The target is the slr1659 superfamily regulator from Nannocystis sp., possibly a single domain of it.

Target sequence: MEVRETEAVVRFSPETATVYFSGALRLANVKAYDNVAKLLHAAAAQVGEQPLVLDFKELKFLNSSGITALSLFVVGARKAGKPQLKLVGSKATAWQQKSLANFQMLWKEVPLVIE

Starting nanobody (VHH), numbered sequentially along the chain: QVQLQESGGGSVQAGGSLTLSCAASGYGFNRLVMGWFRQAPGKENEGVAAIIVYGGVTTYADSVKGRFTISRDNAKDTVYLRMNSLKPEDTAIYYCASLAADRRTDPVEMYWGQGTQVTVSS

Modelled complex:
């Protein structure tokens, strides 16, 4: 499963139970992220009892609407009790190093690995 | 710049109620998430409740579910925490927090209030 935008790709790999984000996500509003949200929900349904990994290591930029869309997905998964989530980021990307503090409202209980 | 001003803290007996409020200010910002954290003496900062502004979706710490309610007044850019059935374990400094973006440049930052003390005595 894949969502291609002008500057970004979001792709789910069933083999690794991972959604890979790459490029720059700058969509105009939260509703514009509907296809990304659909991919995330479909990936969540496919992984069953495995943790779903969200891999941001190749994502150079994520705008405020994208952060909101991801926040809605994370809270939804937490409320449903499934899937378990794991977030992976990169030390090389400044917005991601900052995101731990910015996301601690929603993601303190979700594992975050910065590589 | 974003500024957060808490009010409503104080002392109550166990079983009592308090409502905290947090007024946010700052031109040219979109609020993404608003919420409350608390820190009791000798404990780590704990997320208590949050509301995602888009759609009004709420989340709570397990320790406060069913007792605390977060809400937001969009017109006043104010978030509230209604705390019922308070217990001595709820004693802490409560901090308002906001994840907000500058509309022009879209950097997302976390902003914190100064905190308000809640003390629950048995």
């Amino acid at each position: 499963m894949e969502v291609r935008e002008t500057e970004a790709v979001v792709r789910f790999s069933p083999e690794t139970a991972t959604v890979y984000f790459s490029g720059a996500l700058r969509l105009a509003n939260v509703k514009a992220y509907d296809n990304v949200a659909k991919l995330l929900h479909a990936a969540a349904a496919q992984v069953g009892e495995q943790p779903l990994v969200l891999d941001f290591k190749e994502l150079k930029f994520l705008n405020s609407s994208g952060i909101t869309a991801l926040s809605l997905f994370v809270v939804g998964a937490r409320k449903a009790g499934k899937p378990q989530l794991k977030l992976v980021g990169s030390k090389a990307t400044a917005w991601q190093q900052k995101s731990l503090a910015n996301f601690q409202m929603l993601w303190k209980e979700v594992p975050l690995v910065i590589e | 710049q974003v500024q957060l001003q808490e009010s409503g803290g104080g002392s109550v007996q166990a079983g009592g109620s308090l409502t905290l409020s947090c007024a946010a200010s700052g031109y040219g910002f979109n609020r993404l998430v608003m919420g409350w954290f608390r820190q009791a003496p000798g404990k780590e900062n704990e997320g208590v409740a949050a509301i995602i502004v888009y759609g009004g979706v709420t989340t709570y710490a397990d320790s406060v579910k069913g007792r605390f309610t977060i809400s937001r007044d969009n017109a006043k850019d104010t978030v509230y925490l209604r705390m019922n059935s308070l217990k001595p374990e709820d004693t802490a400094i409560y901090y308002c927090a906001s994840l907000a973006a500058d509309r022009r440049t879209d950097p997302v930052e976390m902003y914190w209030g100064q905190g308000t003390q809640v003390t629950v005595s048995s």

All structures and binding outcomes here are in silico predictions, with designs judged by how a model scores their interface.

The first mutant, V33F, scores level with the starting design, which stays the reference. V33, in the binder's CDR1, only grazes target L106, whereas the phenylalanine packs against both L106 and S71. Binder T59 also reaches target L106, while binder D106 loses its packing on target S64. The ring fits, but brings no net predicted benefit.

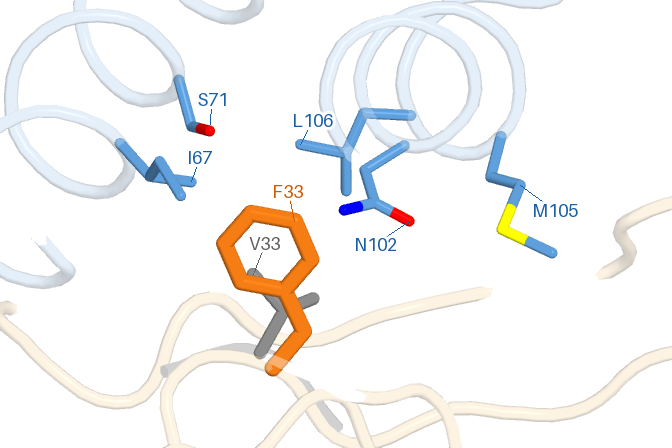
V33F near target S71, M105 and L106, with the old side chain in gray, the new one in orange and target residues in blue. Here and below, any dashes link polar atoms that lie close in one sampled model; the text counts only contacts that most of the models share.

L32W is far inferior by the score. This CDR1 leucine packs against target S64 and I67, and with tryptophan in its place the model cannot dock the binder with confidence. The indole may be too large for the space beside this target helix.

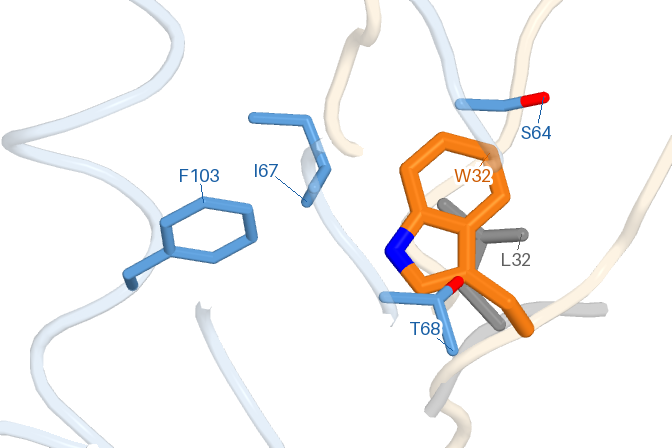
L32W with target S64, I67, T68 and F103.

With L32S, predicted affinity falls. Serine gives up the packing on target S64 and I67 and only brushes T68. In CDR3, D106 loses its hydrogen bonds and packing with target S64, although P107 finds target F61 and V108 makes a backbone hydrogen bond to target S99. Leucine may both fill space and help keep D106 in position.

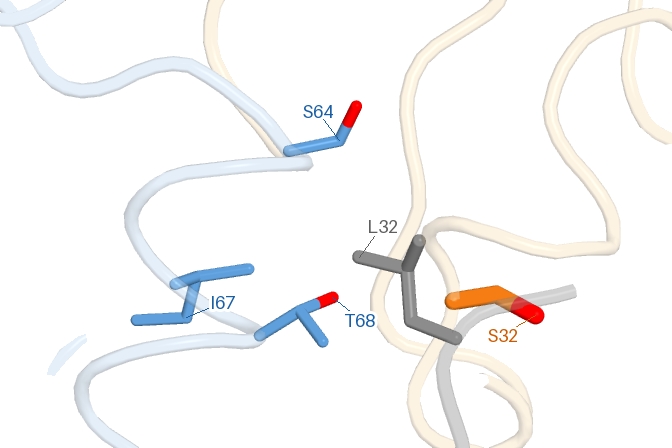
L32S beside target S64, I67 and T68.

L32F scores far below the reference. As with tryptophan, the leucine's contacts with target S64 and I67 give way to a complex the model cannot place reliably. Phenylalanine is hydrophobic too, so the likely problem is the size and rigidity of its ring.

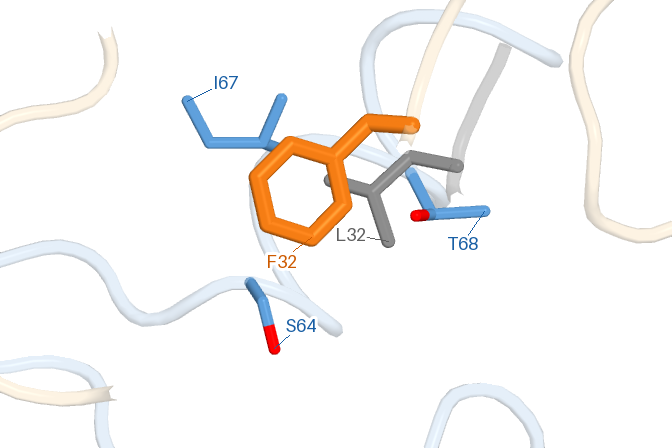
L32F shown against target S64, I67 and T68.

L99I, in CDR3, leaves predicted affinity essentially unchanged and is not kept. Isoleucine retains the leucine's packing on target N102 and adds M105, and binder T59 gains target L106. In exchange, binder Y60 loses its backbone hydrogen bond to target R78, and D106 its packing on target S64. Either isomer seems adequate here.

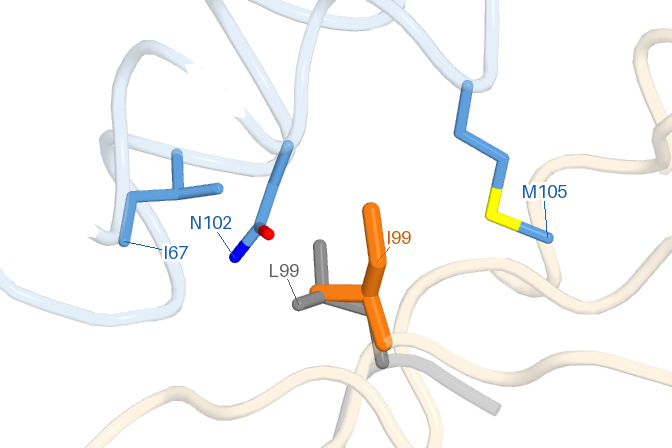
L99I with target I67, N102 and M105.

L32N is computed to be unfavorable. Asparagine still packs on target S64, and it hydrogen-bonds to that residue's backbone and to T68. However, the contact with target I67 goes, and binder D106 again loses its bonds and packing with S64. Both polar replacements disturb this aspartate, which suggests that new hydrogen bonds at position 32 do not repay what they displace.

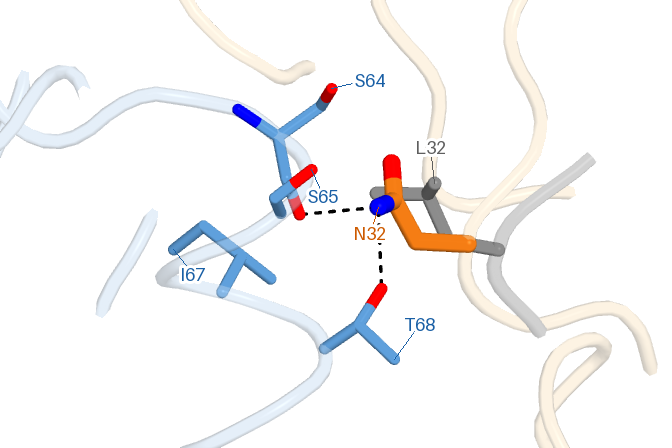
L32N among target S64, S65, I67 and T68.

Predicted affinity rises sharply with M110K, which becomes the reference. The CDR3 methionine packs on target N102 and M105, while lysine makes only glancing contact with target A101 and N102. Elsewhere, binder I52 gains packing on target L106 and L99 on target M105, and E109 stops packing on target K98. The lysine's own contacts do not explain so large a gain; perhaps a flexible, charged side chain lets its neighbors settle better on the helix.

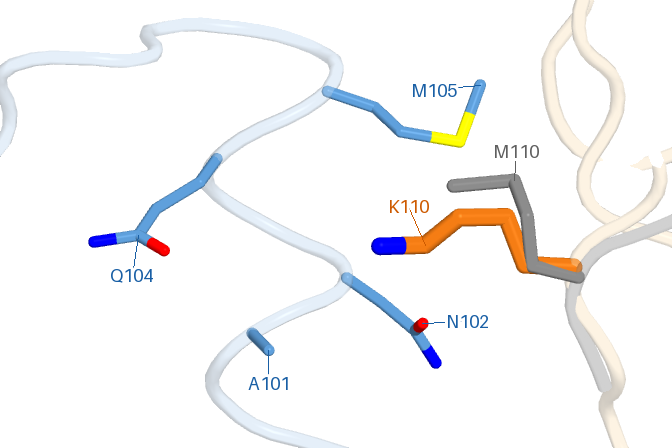
M110K next to target A101, N102, Q104 and M105.

Y54V, made on the M110K background, scores below the reference. The CDR2 tyrosine spans target V30, T68 and L72. Valine keeps the first two but misses L72, so the ring's reach across this largely nonpolar patch appears to matter.

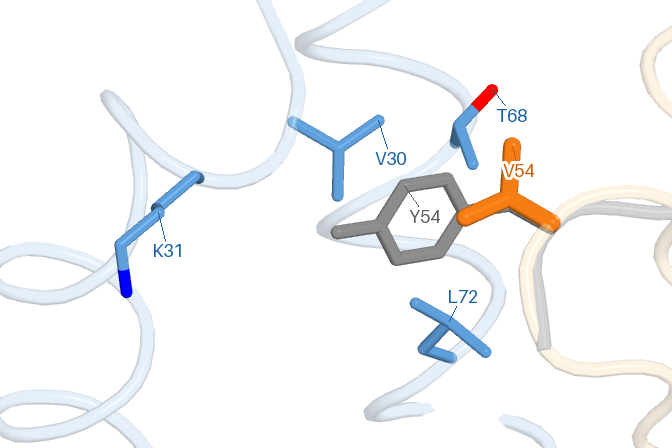
Y54V with target V30, K31, T68 and L72.

A97D is neutral by the score, and alanine stays. At the base of CDR3, A97 is only just in contact with target M105. Aspartate packs against that methionine, while framework F37 of the binder loses its contact with it, so one partner appears simply to replace another.

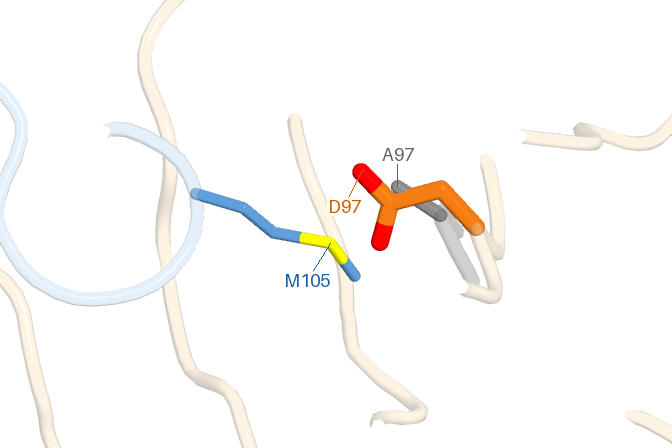
A97D beside target M105.

Y54E is inferior to the reference by the score. Of the tyrosine's three target partners, glutamate keeps V30 and loses T68 and L72. Target K31 is nearby, but no salt bridge appears. A carboxylate is probably a poor substitute for a broad ring over these methyl-rich side chains.

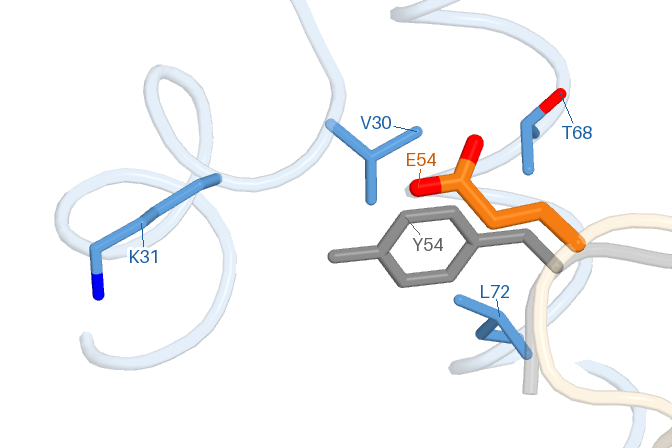
Y54E shown with target V30, K31, T68 and L72.

K110Y causes a steep fall in predicted affinity. Tyrosine packs on target M105, where lysine only skims target A101 and N102. Binder L99 loses M105, and E109 regains its packing on target K98, reversing two of the shifts seen with M110K. Methionine and tyrosine both score far below lysine, so hydrophobic bulk may be unhelpful here, or the positive charge may be valuable.

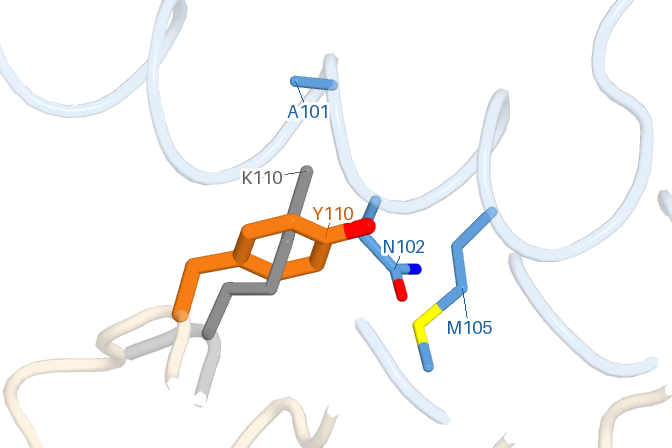
K110Y near target A101, N102 and M105.

A101I, in the binder's CDR3, is computed to be strongly unfavorable. The alanine lies at the edge of contact with target S64, and the isoleucine mutant yields no trustworthy binding pose. A branched side chain may crowd the target or distort the loop, but there are no reliable contacts to decide between these.

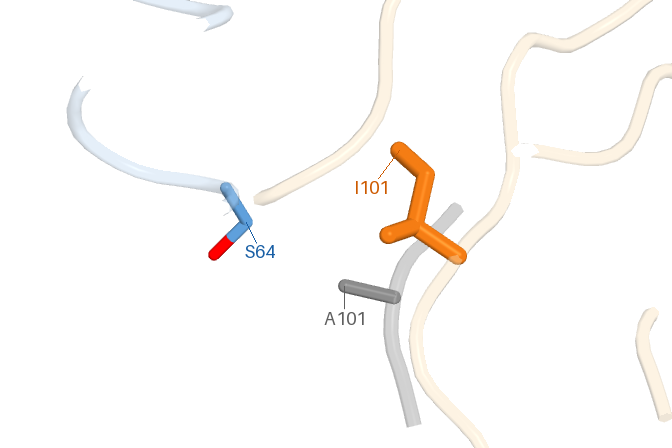
A101I, overlaid on the earlier design's pose, with target S64.

V33I is superior by the score and joins M110K in the reference. On this background, valine packs on target M105 and L106. Isoleucine packs on L106 alone, and binder L99 loses its contact with target M105, so the contacts do not account for the gain. One extra methylene may improve the fit against L106, although the larger phenylalanine gave no benefit on the starting background.

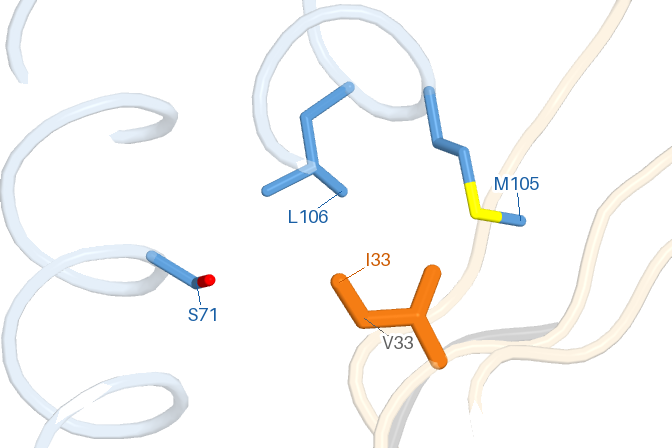
V33I against target S71, M105 and L106.

I52V scores about the same as the reference and is not carried forward. The CDR2 isoleucine sits among target S71, L72, V75 and L106. Valine keeps only the two leucines, which suggests that these are the more important partners.

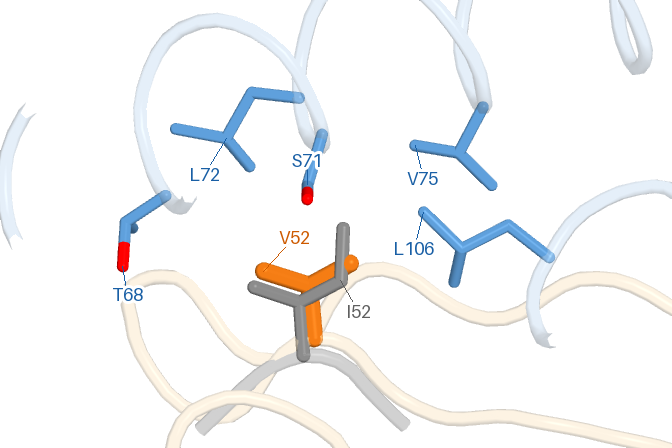
I52V with target T68, S71, L72, V75 and L106.

Y54V, now on the V33I/M110K background, again lowers predicted affinity. Valine holds target V30 and T68 but loses L72, and a new hydrogen bond from binder K110 to target N102 does not compensate. All three mutants at position 54 lose L72 and score lower, supporting a role for that contact.

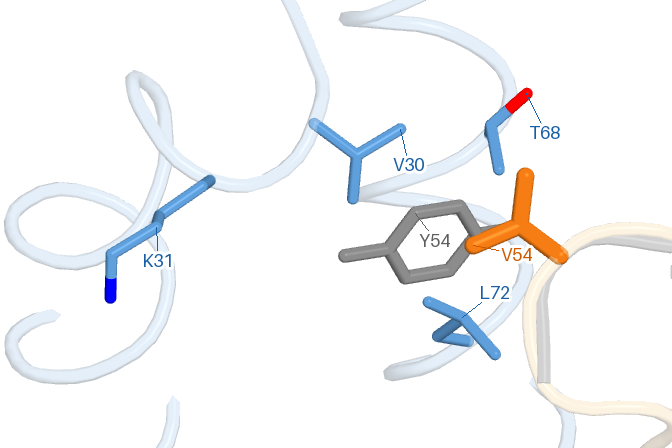
Y54V on the V33I/M110K background, with target V30, K31, T68 and L72.

I52L scores below the reference. Leucine keeps target S71 and L72 but loses V75 and L106. Binder V57 comes off target L72, and T59 trades its hydrogen bond to target R78 for one to the backbone of target L106. Since valine is tolerated, a β-branched side chain that maintains contact with L106 seems to matter more than volume.

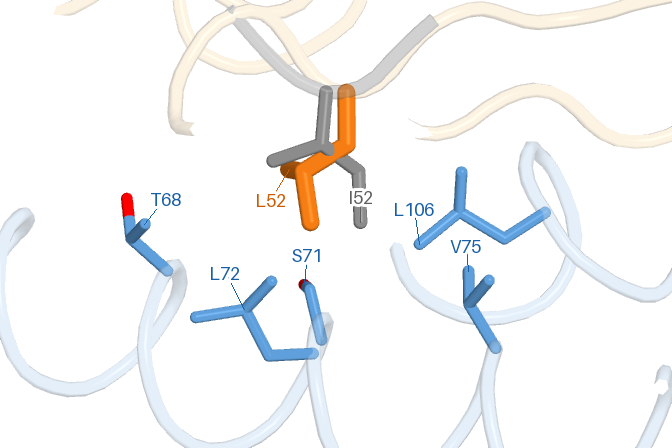
I52L among target T68, S71, L72, V75 and L106.

L32Y is far inferior to the reference by the score. Tyrosine packs on and hydrogen-bonds to target S64, but it loses the leucine's contact with target I67, and binder D106 no longer packs on S64. All three aromatic residues carry a large predicted penalty here, consistent with a site too cramped for a ring.

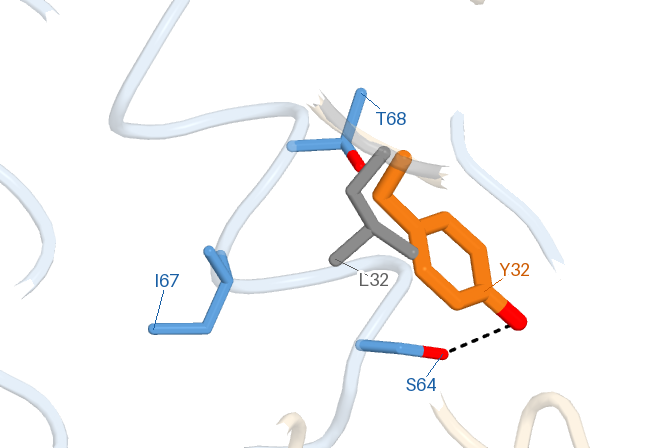
L32Y beside target S64, I67 and T68.

P107Q is computed to be favorable and is kept. Neither proline nor glutamine at this CDR3 position makes a lasting contact with the target, and the only change elsewhere is that binder L32 stops packing on target I67. The contacts leave the gain unexplained. Removing proline's backbone constraint might let the loop relax between D106 and V108, which both touch target S64.

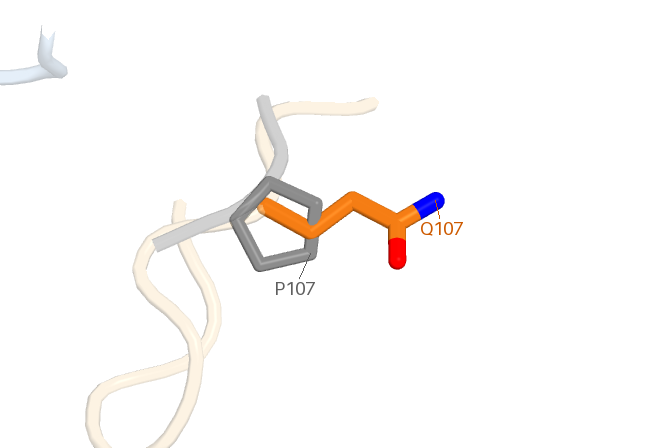
P107Q, with no target residue close enough to be drawn.

The best design overall is V33I/P107Q/M110K, which scores far above the starting nanobody and has a confidently predicted interface. In this complex, binder I33 and K110 both pack on target M105, and the backbone of framework N45 hydrogen-bonds to target K108.

Final sequence: QVQLQESGGGSVQAGGSLTLSCAASGYGFNRLIMGWFRQAPGKENEGVAAIIVYGGVTTYADSVKGRFTISRDNAKDTVYLRMNSLKPEDTAIYYCASLAADRRTDQVEKYWGQGTQVTVSS

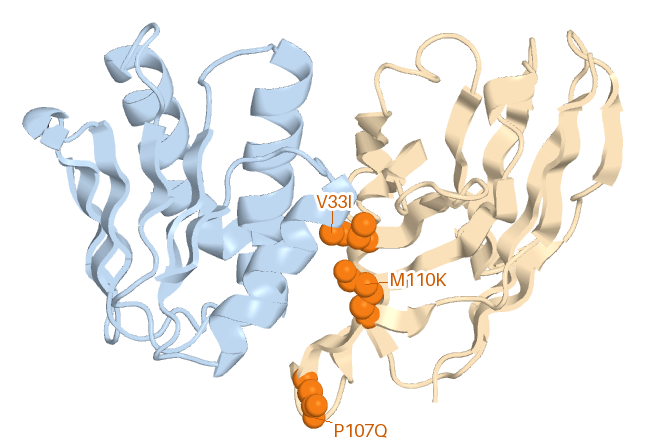
The whole final complex, with the target in pale blue, the binder in pale orange and the side chains that differ from the start as orange spheres.

The predictions favor a binder that covers this mostly helical target surface with closely fitted hydrophobic side chains. In CDR2, position 52 prefers a β-branched residue, isoleucine or valine, against target L72 and L106. Tyrosine at 54 bridges target V30, T68 and L72, with V57 alongside on target L72 and V75. In CDR1, isoleucine is favored at 33 against target M105 and L106, and leucine at 32 scores above all five alternatives beside target S64. Framework F37 also covers target M105, and leucine or isoleucine at 99 serves against target N102.

Polar contacts surround this core. Binder D106 hydrogen-bonds to target S64, E109 forms a salt bridge with target K98, and T58, T59 and Y60 hydrogen-bond to target R78 and K79. These binder positions were not mutated, so their importance is inferred from the structures alone. In CDR3, the predictions strongly favor lysine at 110 and prefer glutamine to proline at 107, though direct contacts explain neither preference.

The computed outcomes argue against aromatic or small polar residues at 32, leucine at 52, valine or glutamate at 54, isoleucine in place of the small alanine at 101, and methionine or tyrosine at 110. Added contacts alone are a poor guide against this target, and the predictions favor side chains that suit their own site while leaving their neighbors well placed.